# Mutations in a minibinder against a MAGI2 PDZ domain

Target sequence: DVVIHRKENEGFGFVIISSLNRPESGSTITVPHKIGRIIDGSPADRCAKLKVGDRILAVNGQSIINMPHADIVKLIKDAGLSVTLRIIPQE

Starting binder sequence: SRRRRARRNFVRAINRLIRQLRRLVRVASPKDRRAYRRMIRILMRVRRRVQRGGRLSIGEAIDIADEVVELPGISKRLLFNFIDAGGEFIKNQ

Folding the sequences together gives this model.
Amino acid sequence: DVVIHRKENEGFGFVIISSLNRPESGSTITVPHKIGRIIDGSPADRCAKLKVGDRILAVNGQSIINMPHADIVKLIKDAGLSVTLRIIPQE
Amino acid sequence: SRRRRARRNFVRAINRLIRQLRRLVRVASPKDRRAYRRMIRILMRVRRRVQRGGRLSIGEAIDIADEVVELPGISKRLLFNFIDAGGEFIKNQ
């Protein structure tokens, strides 16, 4: 798990890209949500444990694998000043 | 200066996104057109604030990026350029 702390009014500073695929016949289901960008100097950048390309399984203990991107954004906003991400490194 | 250059680069990145969104409006479904036009309004507001010497928070930049990333037809390269230029602007404001 990666825990990121932020100050009021700054955001965590990462952008999630979702290849929000509707499962097609025969497709292997992958974790669709990954870190697409990290703003330089942001809390996510400063924590140094998060990298572009890391896939995200859960936010604050809640699985996001099947969650639409907009709902994930809201979940993170509702998390307050800290958020815990369960990550699979892309390496 | 570094501050002035960062502001100029961010305005340029915003302009590139607005230009792409305007092209998408021309061929969009009514639903998509509404979403593109909303984002254009947001970006124009941010551009105006930045050009007037105003500030931008990381949270605002991320909110915009989160909305843009899901728009149909949006170039990820232009979005990433917006994010990178925005972060540099925020760092130097």

The target was a PDZ domain of human MAGI2 (membrane-associated guanylate kinase, WW and PDZ domain-containing protein 2). The site spanned target strands carrying Val15, Ile17 and Arg37, loops carrying Gly11, Gly13 and Ile39, and a helix carrying His69, Val73 and Lys77. The 93-residue binder faced it with helices 3 and 4. All structures and outcomes here were computed, and none was measured in an assay.

## Trial 1: Asp66 to Ile

Binder Asp66, in helix 3, lay against target Val73. With Ile in its place, the design ranked far lower than the start and could not be placed reliably on the target. A hydrophobic side chain might seem to suit valine, but this position may need a polar group.

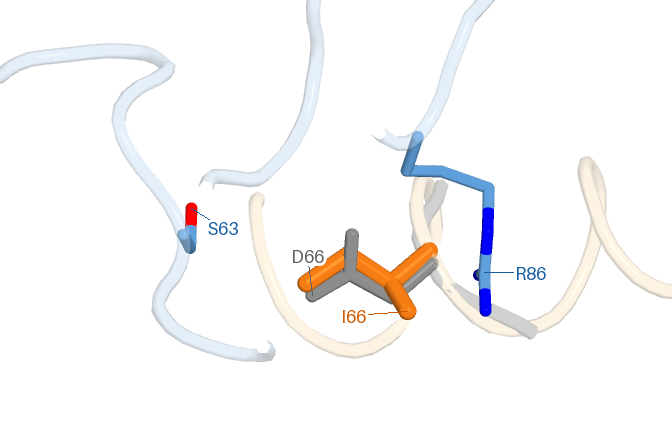
Asp66 to Ile near target Ser63 and Arg86, with the old binder overlaid on the new pose (old side chain gray, new one orange, target residues blue). Throughout, dashed lines are the polar contacts of just the one model drawn; only those that persist from model to model count as bonds in the text.

## Trial 2: Asp63 to Ala and Glu70 to Thr

In binder helix 3, Asp63 formed a salt bridge with target Lys77, and Glu70 touched target His69. Replacing both ranked far lower than the start, leaving the binding mode uncertain. Loss of the salt bridge was a plausible cause, though the mutations were not separated.

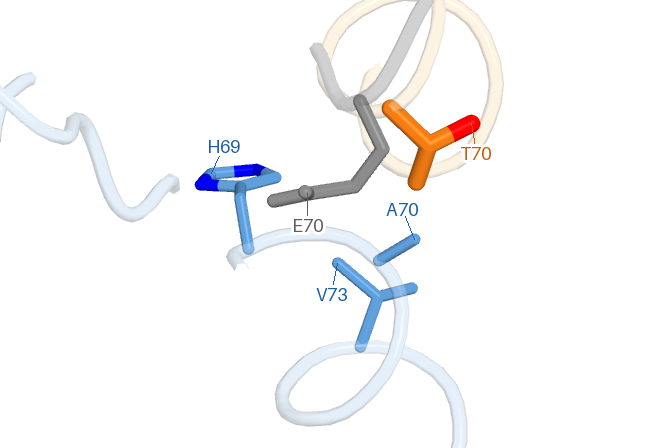
Glu70 to Thr with target His69, Ala70 and Val73, the old binder overlaid on the new pose.

## Trial 3: Ala61 to Met and Glu70 to Asn

Binder Ala61, also in helix 3, only grazed target Ile39, while Glu70 rested against target His69. This pair of mutations ranked higher and gave the best design so far. Met61 reached Ile39, Asn70 hydrogen-bonded to His69, and binder Lys76 gained hydrogen bonds to target Ser19 and Asn21. Better cover of the hydrophobic Ile39 may have helped.

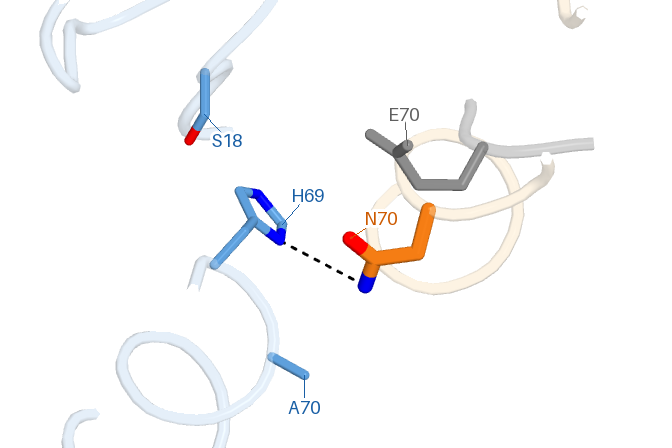
Glu70 to Asn with target Ser18, His69 and Ala70.

## Trial 4: Ile62 to Val and Lys76 to Arg

Binder Ile62, in helix 3, touched target Gly13 and Ile39, and Lys76, in helix 4, bonded to target Ser19 and Asn21. The variant ranked higher, and both mutations were carried forward. Val62 kept only the Gly13 contact, while Arg76 lay along target Ile17 and hydrogen-bonded to the Ser19 backbone. Arginine's mix of packing and polar contact may have contributed, but its effect was not isolated.

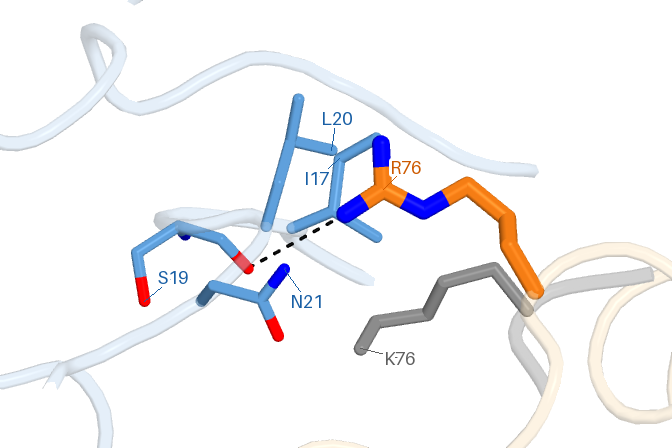
Lys76 to Arg with target Ile17, Ser19, Leu20 and Asn21.

## Trial 5: Arg76 to Phe

Binder Arg76 met target Ile17 and the Ser19 backbone. Phe here ranked lower than the best design so far. It found no lasting partner, and binder Phe80 and Asp84 lost their packing against target Gly36 and Arg37, respectively. The ring probably could not replace a flexible hydrogen-bond donor.

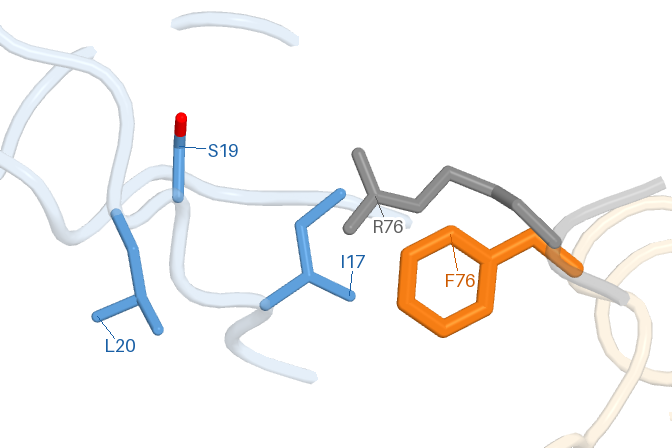
Arg76 to Phe with target Ile17, Ser19 and Leu20.

## Trial 6: Asp66 to Gln

Binder Asp66, still against target Val73, became the longer, neutral Gln. The result ranked lower. Gln66 added contacts with target Val15 and His69 and a hydrogen bond to the Ile16 backbone, but binder Arg76 traded target Ile17 for Leu20, and binder Phe80 lost target Gly36. The local gains may have come at the expense of helix 4.

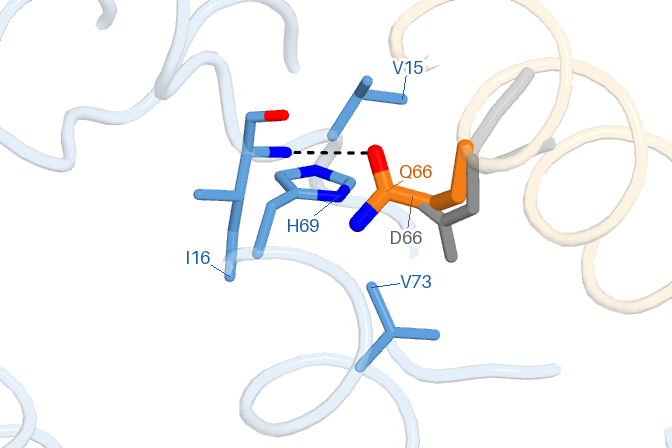
Asp66 to Gln with target Val15, Ile16, His69 and Val73.

## Trial 7: Ile83 to Phe

In helix 4, binder Ile83 sat against target Val15 and Arg37. The Phe variant ranked far lower, and no dependable arrangement of the complex emerged. The ring was probably too bulky for the space over the strands.

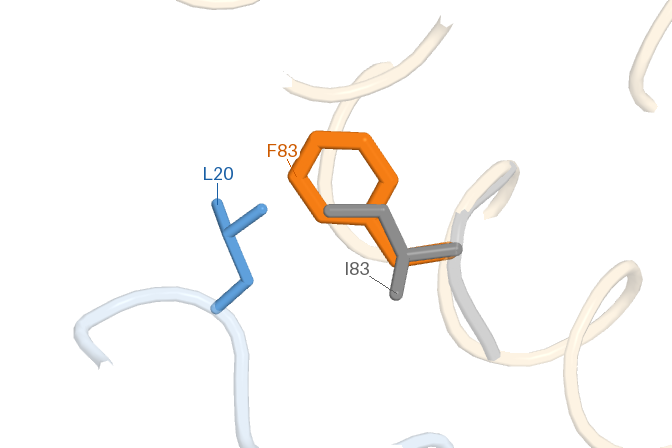
Ile83 to Phe with target Leu20, the old binder overlaid on the new pose.

## Trial 8: Met61 to Leu and Val62 to Ile

Binder Met61 touched target Ile39, and Val62 touched target Gly13. Together the mutations ranked lower. Both new residues reached Ile39, but binder Ile58, Ala65 and Asn70 lost packing against target Ile39, Val15 and His69, respectively. The branched pair may have shifted helix 3.

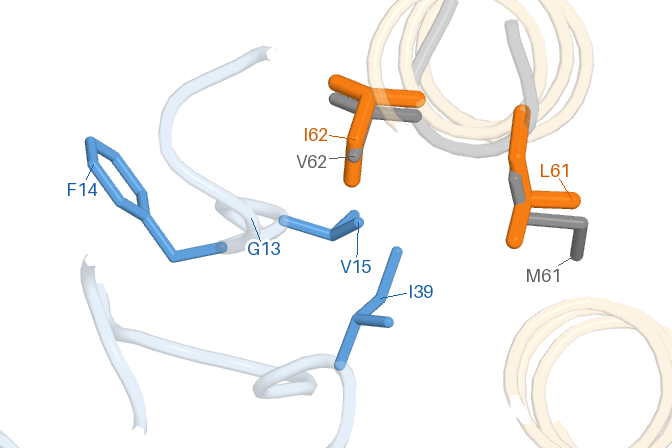
Val62 to Ile and Met61 to Leu with target Gly13, Phe14, Val15 and Ile39.

## Trial 9: Gly59 to Tyr

Binder Gly59, in helix 3, made only faint contact with target Glu10 and Gly11. Tyr ranked far lower than the best design so far. It lay against Gly11, and the binder gained contacts at target Leu20 and Asn21, but binder Asp84 lost its packing against target Arg37. A large ring beside the loop may have tilted the binder, though these contacts hardly explained so large a drop.

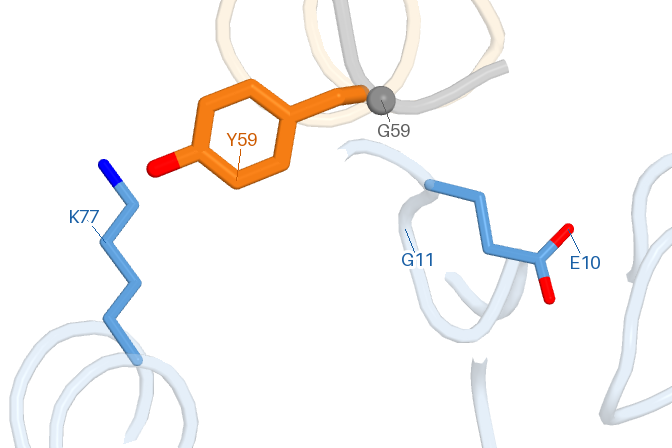
Gly59 to Tyr with target Glu10, Gly11 and Lys77.

## Trial 10: Asp63 to Trp

Trp replaced binder Asp63, the salt-bridge partner of target Lys77. This design ranked far lower and had no well-defined position on the target. As in trial 2, losing the charge pair was a likely cause, here perhaps compounded by bulk.

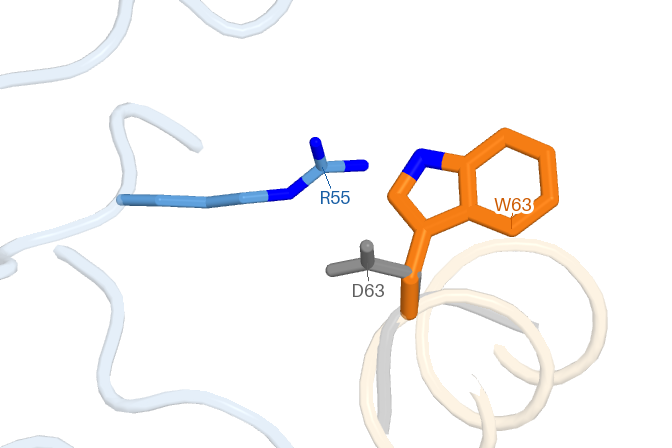
Asp63 to Trp with target Arg55, the old binder overlaid on the new pose.

## Trial 11: Val62 to Ile and Asn70 to Pro

Binder Val62 touched target Gly13, while Asn70 hydrogen-bonded to target His69 and touched target Ala70. The ranking was essentially unchanged, and neither mutation was kept. Pro70 scarcely reached His69, but Ile62 added target Ile39 and binder Arg76 engaged target Ser19 more fully, while also nearing the like-charged target Lys34. Gains and losses may have cancelled.

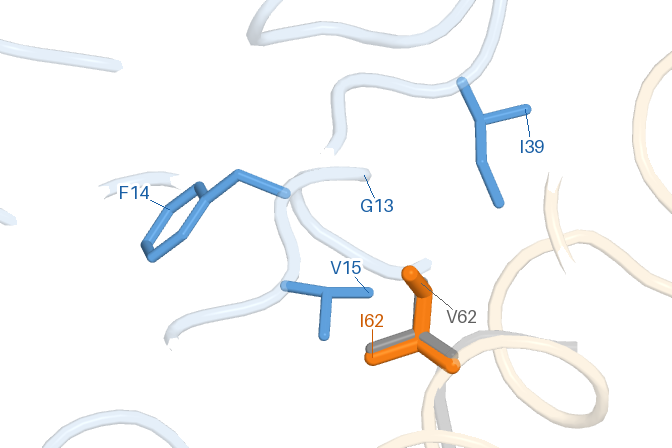
Val62 to Ile with target Gly13, Phe14, Val15 and Ile39.

## Trial 12: Met61 to Trp

Binder Met61 covered target Ile39. Enlarging it to Trp produced a design that ranked far lower, with no trustworthy docking. The space beside Ile39 probably accepted a slender chain more readily than a rigid double ring.

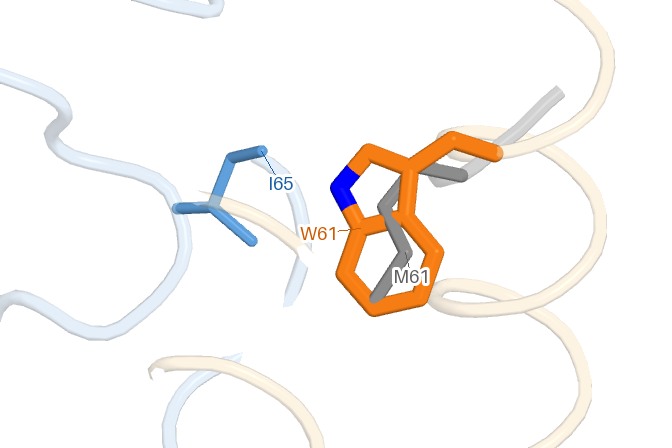
Met61 to Trp with target Ile65, the old binder overlaid on the new pose.

## Trial 13: Phe80 to Glu and Glu88 to Lys

In binder helix 4, Phe80 lay across target Ile17, Gly36 and Arg37, and Glu88 sat near the like-charged target Asp40. The double mutant ranked far lower, and its placement was uncertain. Although both new charges looked complementary to the target, losing the aromatic packing may have outweighed any benefit.

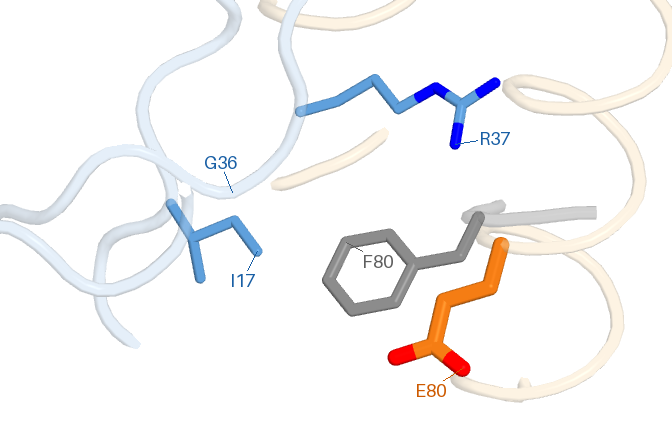
Phe80 to Glu with target Ile17, Gly36 and Arg37.

## Trial 14: Asp84 to Glu

Binder Asp84, in helix 4, lay against target Arg37 and formed a salt bridge with it. Glu kept the charge yet ranked far lower, yielding no reliable complex. The bridge may have depended on aspartate's shorter reach.

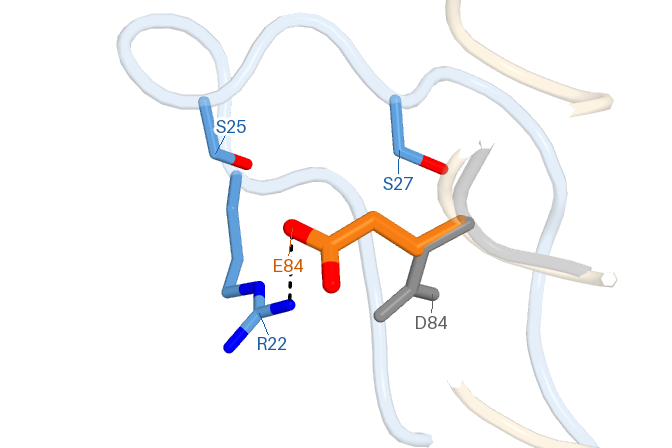
Asp84 to Glu with target Arg22, Ser25 and Ser27, the old binder overlaid on the new pose.

## Trial 15: Asn70 to Glu

Binder Asn70 hydrogen-bonded to target His69 and touched both it and Ala70. Returning to the starting Glu ranked higher, and the mutation was kept. Glu70 preserved those contacts and added a hydrogen bond to the Ala70 backbone, probably through its longer reach. This also suggested that Met61 had driven the gain in trial 3, although the background differed.

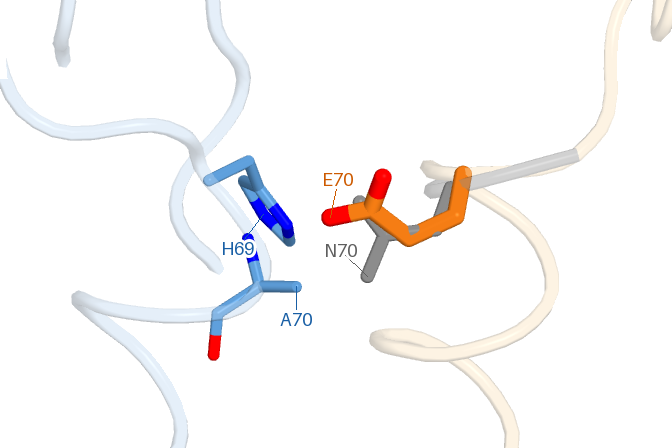
Asn70 to Glu with target His69 and Ala70.

## The best design: Ala61 to Met, Ile62 to Val and Lys76 to Arg

The design from trial 15 was the best overall. It ranked far higher than the start, and its interface was predicted with moderate confidence.

Final binder sequence: SRRRRARRNFVRAINRLIRQLRRLVRVASPKDRRAYRRMIRILMRVRRRVQRGGRLSIGEMVDIADEVVELPGISRRLLFNFIDAGGEFIKNQ

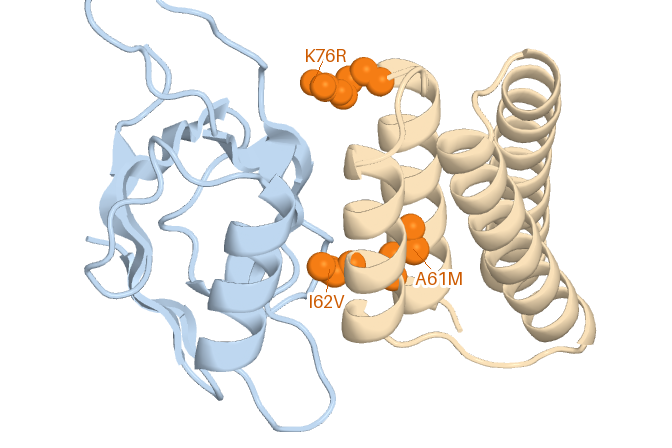
The final complex, with the target pale blue, the binder pale orange and side chains that differ from the start as orange spheres.

## What this target wants from a binder

Along binder helix 3, the predictions favored Ile58 and a flexible, hydrophobic Met61 against target Ile39, with Val62 beside target Gly13. Facing the target helix, they favored acids: Asp63 at Lys77, Asp66 at Val73, and Glu70 at His69 and Ala70.

Along binder helix 4, they favored an aromatic Phe80 and an aliphatic Ile83 over the target strands, a short Asp84 paired with target Arg37, and a long, polar Arg76 beside target Ile17.

The predictions disfavored aromatic rings at binder positions 59, 61, 63, 76 and 83, Ile or Gln at 66, and a longer acid at 84. Extra contacts at one position tended not to improve predicted binding when packing was lost elsewhere.